# Side-chain swaps in a nanobody against the Rubisco small subunit

The target is ribulose bisphosphate carboxylase small subunit 2 from the chloroplast of Chlamydomonas reinhardtii: MMVWTPVNNKMFETFSYLPPLSDEQIAAQVDYIVANGWIPCLEFAESDKAYVSNESAIRFGSVSCLYYDNRYWTMWKLPMFGCRDPMQVLREIVACTKAFPDAYVRLVAFDNQKQVQIMGFLVQRPKSARDWQPANKRSV

The starting binder is a 115-residue nanobody: QLQLVESGGGLVQAGGSMRLSCAASRNLVFHEMGWHRQAPGKQRELVAKIFFESTTYADSVKGRFTISRDNTKNTVYLQMNSLKVEDTAVYYCAAEELRNGETYWGQGTQVTVSS

Modelled complex:
Amino acid sequence: MMVWTPVNNKMFETFSYLPPLSDEQIAAQVDYIVANGWIPCLEFAESDKAYVSNESAIRFGSVSCLYYDNRYWTMWKLPMFGCRDPMQVLREIVACTKAFPDAYVRLVAFDNQKQVQIMGFLVQRPKSARDWQPANKRSV
Amino acid sequence: QLQLVESGGGLVQAGGSMRLSCAASRNLVFHEMGWHRQAPGKQRELVAKIFFESTTYADSVKGRFTISRDNTKNTVYLQMNSLKVEDTAVYYCAAEELRNGETYWGQGTQVTVSS
């Protein structure tokens, strides 16, 4: 079993255990979200805030629960209620990534009838990102 | 590697119309697509570009040319109307990948407008 080794415990908030998606794969996921009537929402985190450190993990487990990890990414605009056009989602992805080029950007989708987040995945890593390693590297 | 193949060029009389096509080897949704042209002895110049629904045109072609895209066919079109002799050139398709700024070019298609 191949396991990704975290670098300074920064990998989990960026989906660092998943390979990068191609633009074609991102577009296919956007089509899937819109076809299911789920609500797309973009979130971003700048590269210096998109991680969990060993110090942060200790605070979650041993001190006041004011904060547990960097799971409170910043919302890009609002959730896209009523979106039926995948091109609108793709336009917002590029707009967000242009506005915040040194940020991790993720697309999440909500099923508002079930009140759950159905899925989430990265649509941008900053060029400085070192949170993902290719499959030919393994920790175990 | 993204490959672009232009088609639809040829000979047309002034005042006529022609549609160029640019077929891509893969999905173009995250690319700014464009048409450029190069007349003999001239530098290559932008004709039109499209990014999602936003279009930009050279002043010399505004109102006569229309750029469009069909993402289901990975194809970009240039509809050229009211053609003039000065529109004679080799027309090149270009794709700029928005995430890394890399530009890909087709091999070009000749458009000749006779008077």
């Amino acid at each position: 079993m191949m396991v990704w080794t975290p670098v300074n415990n920064k990998m989990f908030e960026t989906f660092s255990y998943l390979p990068p998606l191609s633009d074609e794969q991102i577009a296919a996921q956007v089509d899937y979200i819109v076809a299911n009537g789920w609500i797309p929402c973009l979130e971003f985190a700048e590269s210096d805030k998109a991680y969990v450190s060993n110090e942060s993990a200790i605070r979650f487990g041993s001190v006041s629960c004011l904060y547990y990890d960097n799971r409170y990414w910043t919302m890009w605009k609002l959730p896209m209620f009523g979106c039926r056009d995948p091109m609108q989602v793709l336009r917002e992805i590029v707009a967000c990534t242009k506005a915040f080029p040194d940020a991790y950007v993720r697309l999440v989708a909500f099923d508002n009838q079930k009140q759950v987040q159905i899925m989430g995945f990265l649509v941008q890593r900053p060029k400085s990102a070192r949170d993902w390693q290719p499959a030919n590297k393994r920790s175990v | 590697q993204l490959q672009l193949v232009e088609s639809g060029g040829g000979l047309v009389q002034a005042g006529g119309s022609m549609r160029l096509s640019c077929a891509a080897s893969r999905n173009l949704v995250f690319h700014e697509m464009g048409w450029h042209r190069q007349a003999p002895g001239k530098q290559r110049e932008l004709v039109a570009k499209i990014f999602f629904e936003s279009t930009t045109y050279a002043d010399s072609v505004k109102g006569r040319f229309t750029i469009s895209r069909d993402n289901t066919k990975n194809t970009v079109y240039l509809q050229m109307n009211s053609l003039k002799v000065e529109d004679t050139a080799v027309y090149y398709c270009a794709a700029e990948e928005l995430r890394n700024g890399e530009t890909y070019w087709g091999q070009g298609t000749q458009v000749t407008v006779s008077s």

The site spans two helical stretches of the target, D23 to A27 and M87 to K98, along with nearby loop and strand residues. Numbering is sequential along each chain, not an antibody scheme. All structures are predicted, and every binding outcome is computed from them rather than measured. Each design is compared with the reference, the best sequence up to that point.

## 1. E53D

Applied to the starting sequence, E53D in CDR2 is predicted to favor binding. The start has no reliable placement on the target, whereas the new design settles with D53 at the fringe of target M87 and R91. The shorter acid may fit better beside the arginine, though such faint contacts cannot establish the cause. This design becomes the reference.

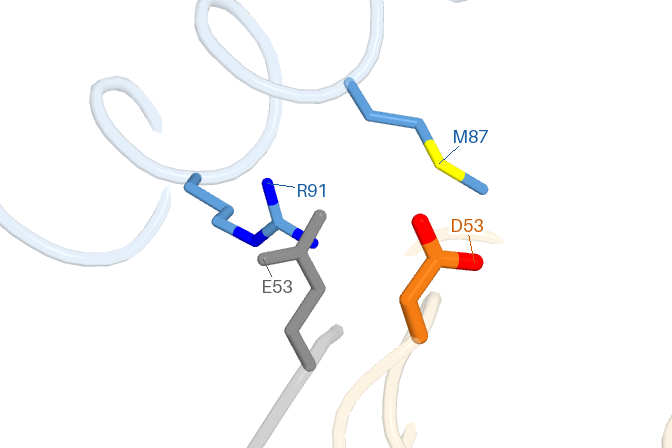
E53D near target M87 and R91, with the old side chain gray, the new one orange and target residues blue. Each close-up shows one of several predicted models, with close polar atoms joined by dashes; the text follows the consensus of the predictions, so the two can differ.

## 2. L98Q

According to the structural model, L98Q in CDR3 greatly increases binding. Both side chains rest against target V94, so the contacts do not explain the gain. An amide may suit a partly exposed position better than leucine does. The swap is carried forward.

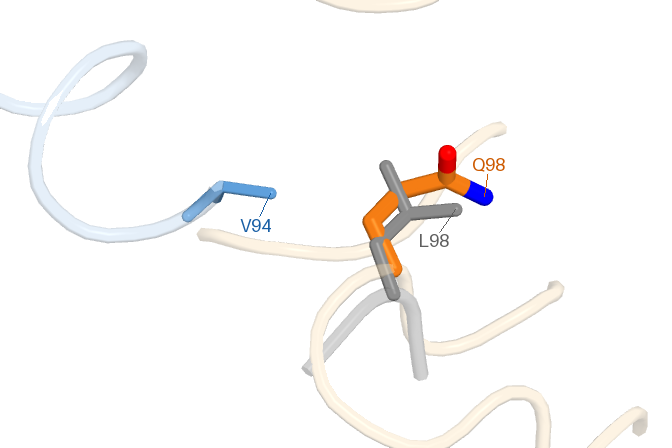
L98Q beside target V94.

## 3. F51L, E97N and N100T

Against the reference, F51L in CDR2 with E97N and N100T in CDR3 likely wins on binding. E97 places a negative charge near target D23, and N97 replaces that repulsion with a hydrogen bond. L51 gives up a glancing contact with target V94, while T100 just reaches target K127.

Elsewhere, binder F30 gains packing with target I26, binder F52 meets target V94, and binder Q98 hydrogen-bonds to target K98. Binder R99 leaves target V94 and T97. Charge relief is a plausible contributor, but this design cannot separate the swaps. All three enter the reference.

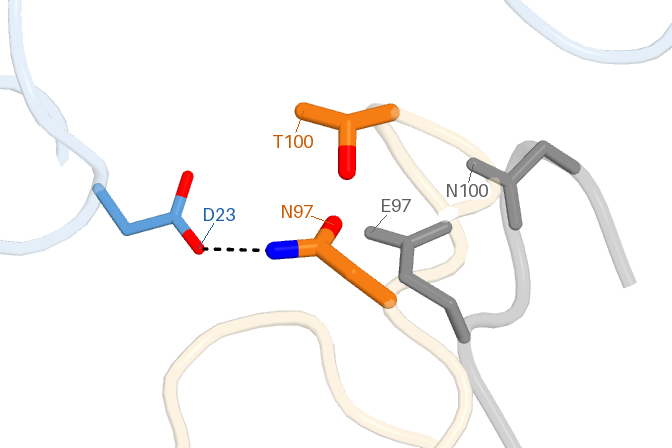
E97N and N100T with target D23.

## 4. N97E

Reverting one of those swaps, N97E, is predicted to be binding-neutral. The hydrogen bond to target D23 gives way to like charges again, and CDR1 loses some packing, while binder R99 regains target V94 and T97. The tie suggests that E97N alone does not account for the preceding gain. The reference keeps N97.

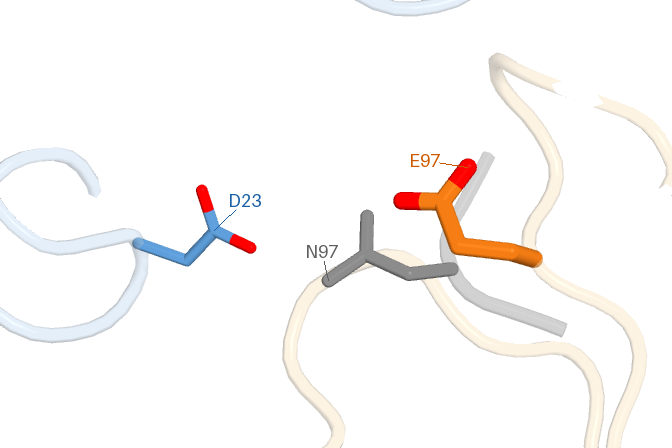
N97E beside target D23.

## 5. Q98F

In the model, Q98F sharply decreases binding. The ring still lies against target V94 and K98 but cannot make glutamine's hydrogen bond to the lysine. Binder N27 and V29 also lose packing. Together with the leucine result, this suggests that binder position 98 needs a polar tip, and Q98 stays.

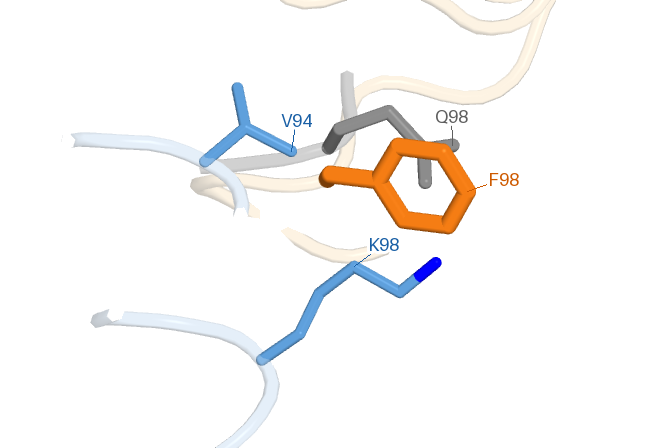
Q98F with target V94 and K98.

## 6. F52W

F52W in CDR2 likely ties with the reference on binding. Either ring covers target M87, L90, R91 and V94, although binder V29 loses some packing in the tryptophan design. This largely nonpolar patch appears to accept a bigger aromatic without rewarding it. F52 is retained.

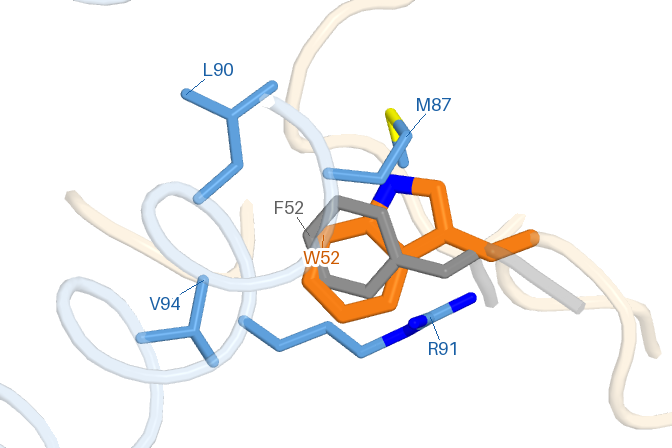
F52W against target M87, L90, R91 and V94.

## 7. N27R

Applied to the reference, N27R in CDR1 is computed to be binding-neutral. Packing against target E24 is exchanged for a salt bridge with target D31. Exposed ion pairs often yield little because water already solvates both charges well, which may be the case here. The swap is not kept.

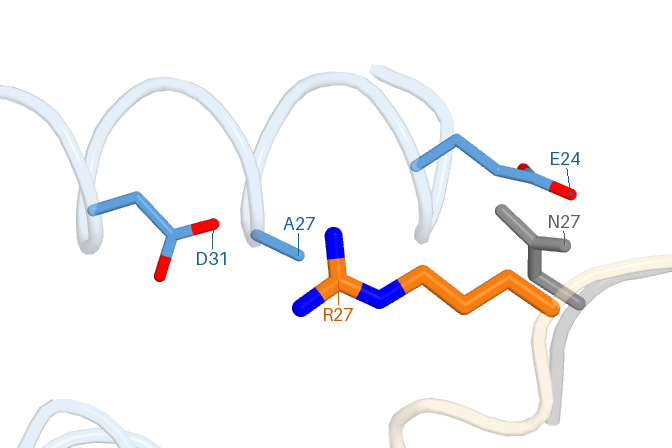
N27R with target E24, A27 and D31.

## 8. N97K

According to the model, N97K greatly decreases binding. Lysine turns the hydrogen bond with target D23 into a salt bridge, but binder Q98 loses its hydrogen bond to target K98. Binder V29 also leaves target A27 and L90, and binder D53 approaches the like-charged target D85. These wider costs probably outweigh the new charge pair, and N97 remains.

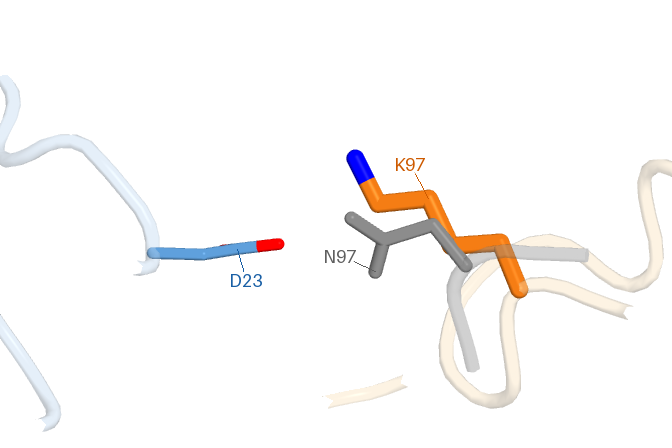
N97K beside target D23.

## 9. R99H

Against the reference, R99H in CDR3 likely loses on binding by a wide margin. Arginine forms a salt bridge with target D23, lies along I26 and I93, and hydrogen-bonds to the V123 backbone. Histidine keeps that backbone bond and touches target T97, but it offers D23 only a hydrogen bond and misses both isoleucines. Arginine's combination of reach and charge appears to matter, and it stays.

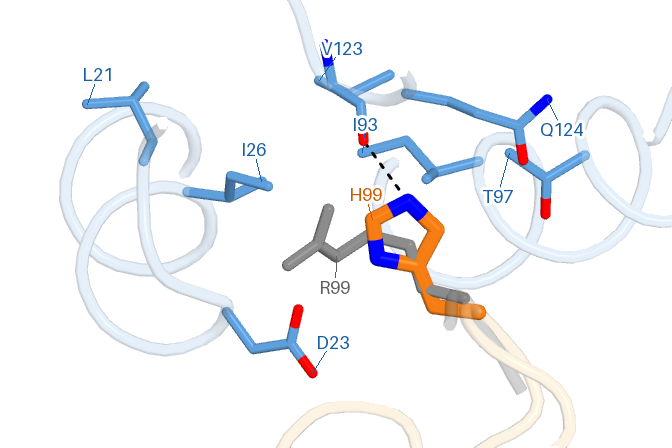
R99H among target D23, I26, I93, T97 and V123.

## 10. F30M

F30M in CDR1 is predicted to disfavor binding. Phenylalanine spans both target helices, touching D23, I26, L90, I93 and V94, and methionine keeps all but I93. The salt bridge from binder D53 to target R91 also disappears. A rigid ring probably fills this space better than a flexible chain, and the reference keeps F30.

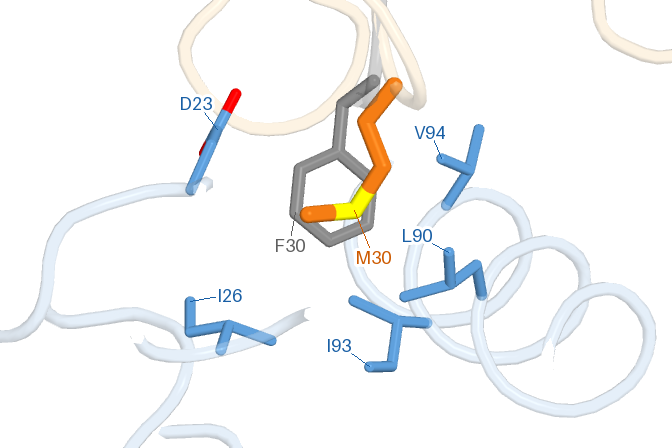
F30M with target D23, I26, L90, I93 and V94.

## 11. T100Q

T100Q markedly decreases modelled binding. Threonine only grazes target K127 and glutamine has no lasting contact, so direct interactions explain little. The effect may pass through the shape of CDR3, since binder N97 loses its bond to target D23 and binder R99 leaves target I26. In CDR2, F52 also loses target M87. T100 is retained.

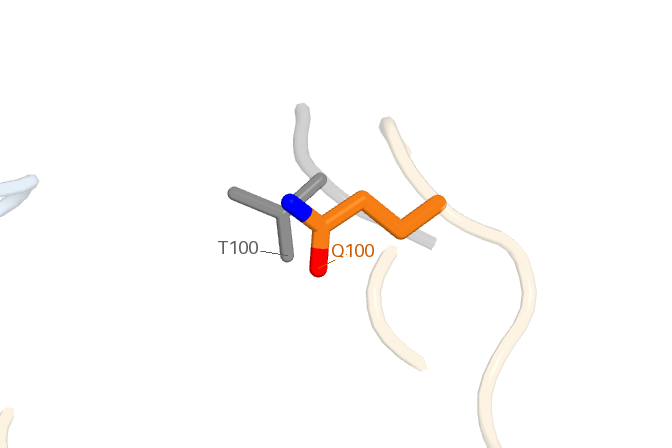
T100Q, with no target residue near enough to be drawn.

## 12. T56D, N97H and Q98E

T56D in CDR2 with N97H and Q98E in CDR3 likely loses to the reference on binding. Position 56 has no steady contact before or after, H97 preserves the hydrogen bond to target D23, and E98 forms a salt bridge with target K98. However, binder F52 and R99 lose target M87 and I26 respectively, and binder D53 nears target D85. These shifts may explain the decline, but no single swap can be blamed. None is kept.

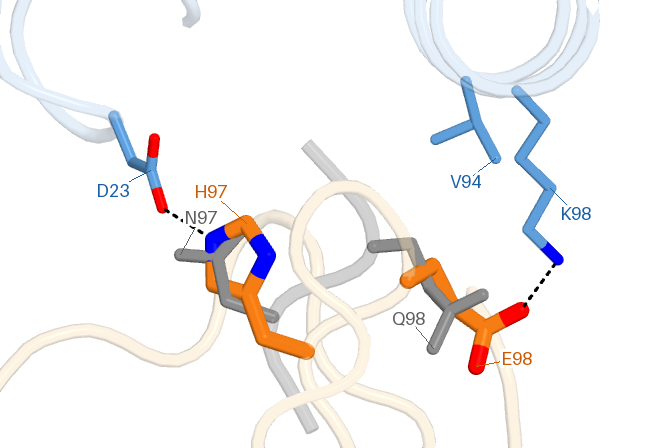
N97H and Q98E with target D23, V94 and K98.

## 13. H31Y

H31Y in CDR1 is expected to be binding-neutral. Both rings merely brush target D23, and binder V29 sheds some packing at no evident cost. Binder position 31 seems peripheral, and the reference is unchanged.

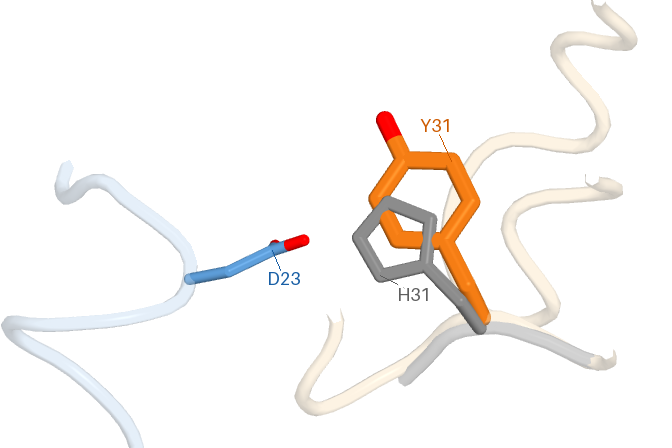
H31Y near target D23.

## 14. Q98E

According to the model, Q98E alone leaves binding about the same. Glutamate stays against target V94 and replaces the hydrogen bond to target K98 with a salt bridge, so either polar partner appears to serve. The loss in design 12 therefore probably involves its other swaps or their combination with this one. Q98 stays.

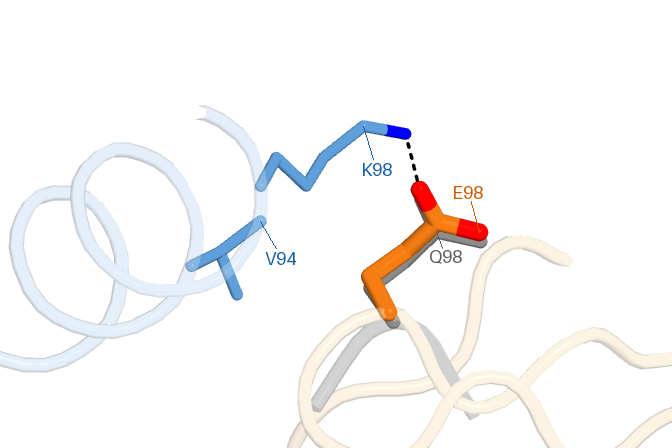
Q98E with target V94 and K98.

## 15. H31F

Against the reference, H31F likely ties on binding. Like histidine, phenylalanine makes only slight contact with target D23, while binder N27 and V29 lose some packing. Ring polarity seems to matter little here, and H31 is kept.

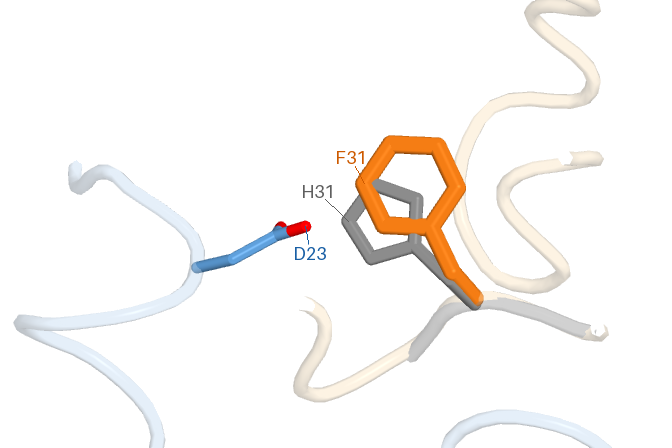
H31F near target D23.

## 16. F30W, H31N and F52Q

Applied together, F30W and H31N in CDR1 and F52Q in CDR2 are predicted to strongly disfavor binding. In the reference, the two phenylalanines cover the patch around target L90 and V94. The new design has no reliable placement, so its contacts cannot be read. Crowding at position 30 and lost nonpolar surface at 52 are possible causes, but neither is isolated. The reference stands.

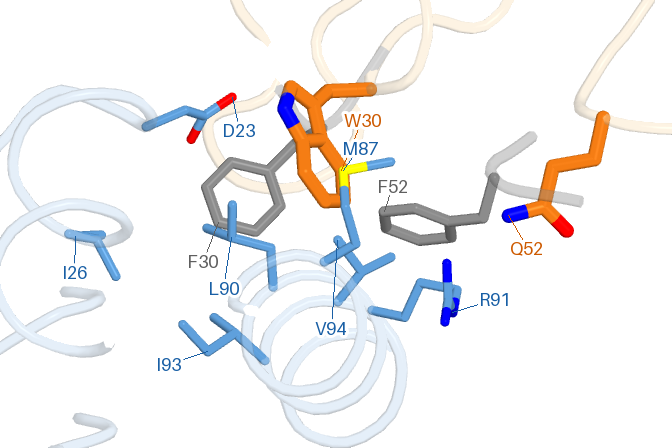
F30W and F52Q with target D23, I26, M87, L90, R91, I93 and V94.

## What the target favors

Design 3 is the best overall, carrying F51L, E53D, E97N, L98Q and N100T. Its predicted binding is far better than that of the start, and its interface is modelled with moderate confidence.

Final sequence: QLQLVESGGGLVQAGGSMRLSCAASRNLVFHEMGWHRQAPGKQRELVAKILFDSTTYADSVKGRFTISRDNTKNTVYLQMNSLKVEDTAVYYCAAENQRTGETYWGQGTQVTVSS

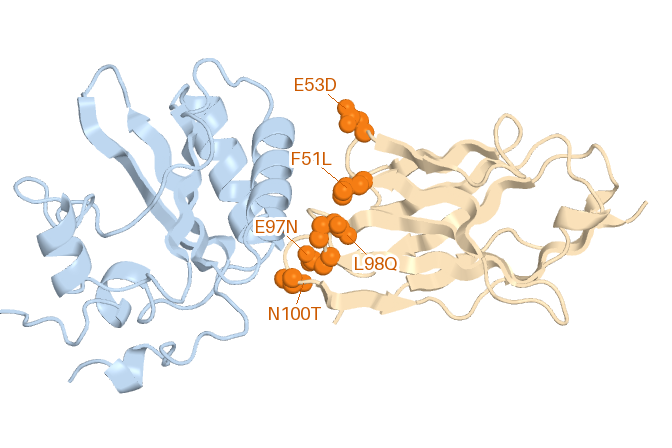
The final complex, with the target pale blue, the binder pale orange and side chains that differ from the start as orange spheres.

The predictions favor an aromatic core on the binder, with F30 reaching target I26, L90, I93 and V94, and phenylalanine or tryptophan at 52 covering the adjoining patch. Around it, they favor R99 for target D23 and the V123 backbone, glutamine or glutamate at 98 for target K98, and the short acid D53 for target R91. Binder R26, N27 and V29 add contacts around target E24 and A27, and positions 27 and 31 tolerate the single swaps tried.

The predictions argue against a hydrophobic residue at binder position 98, lysine at 97, histidine at 99, glutamine at 100 and methionine at 30. An added salt bridge is not enough, since those introduced at 27, 97 and 98 bring no gain in predicted binding.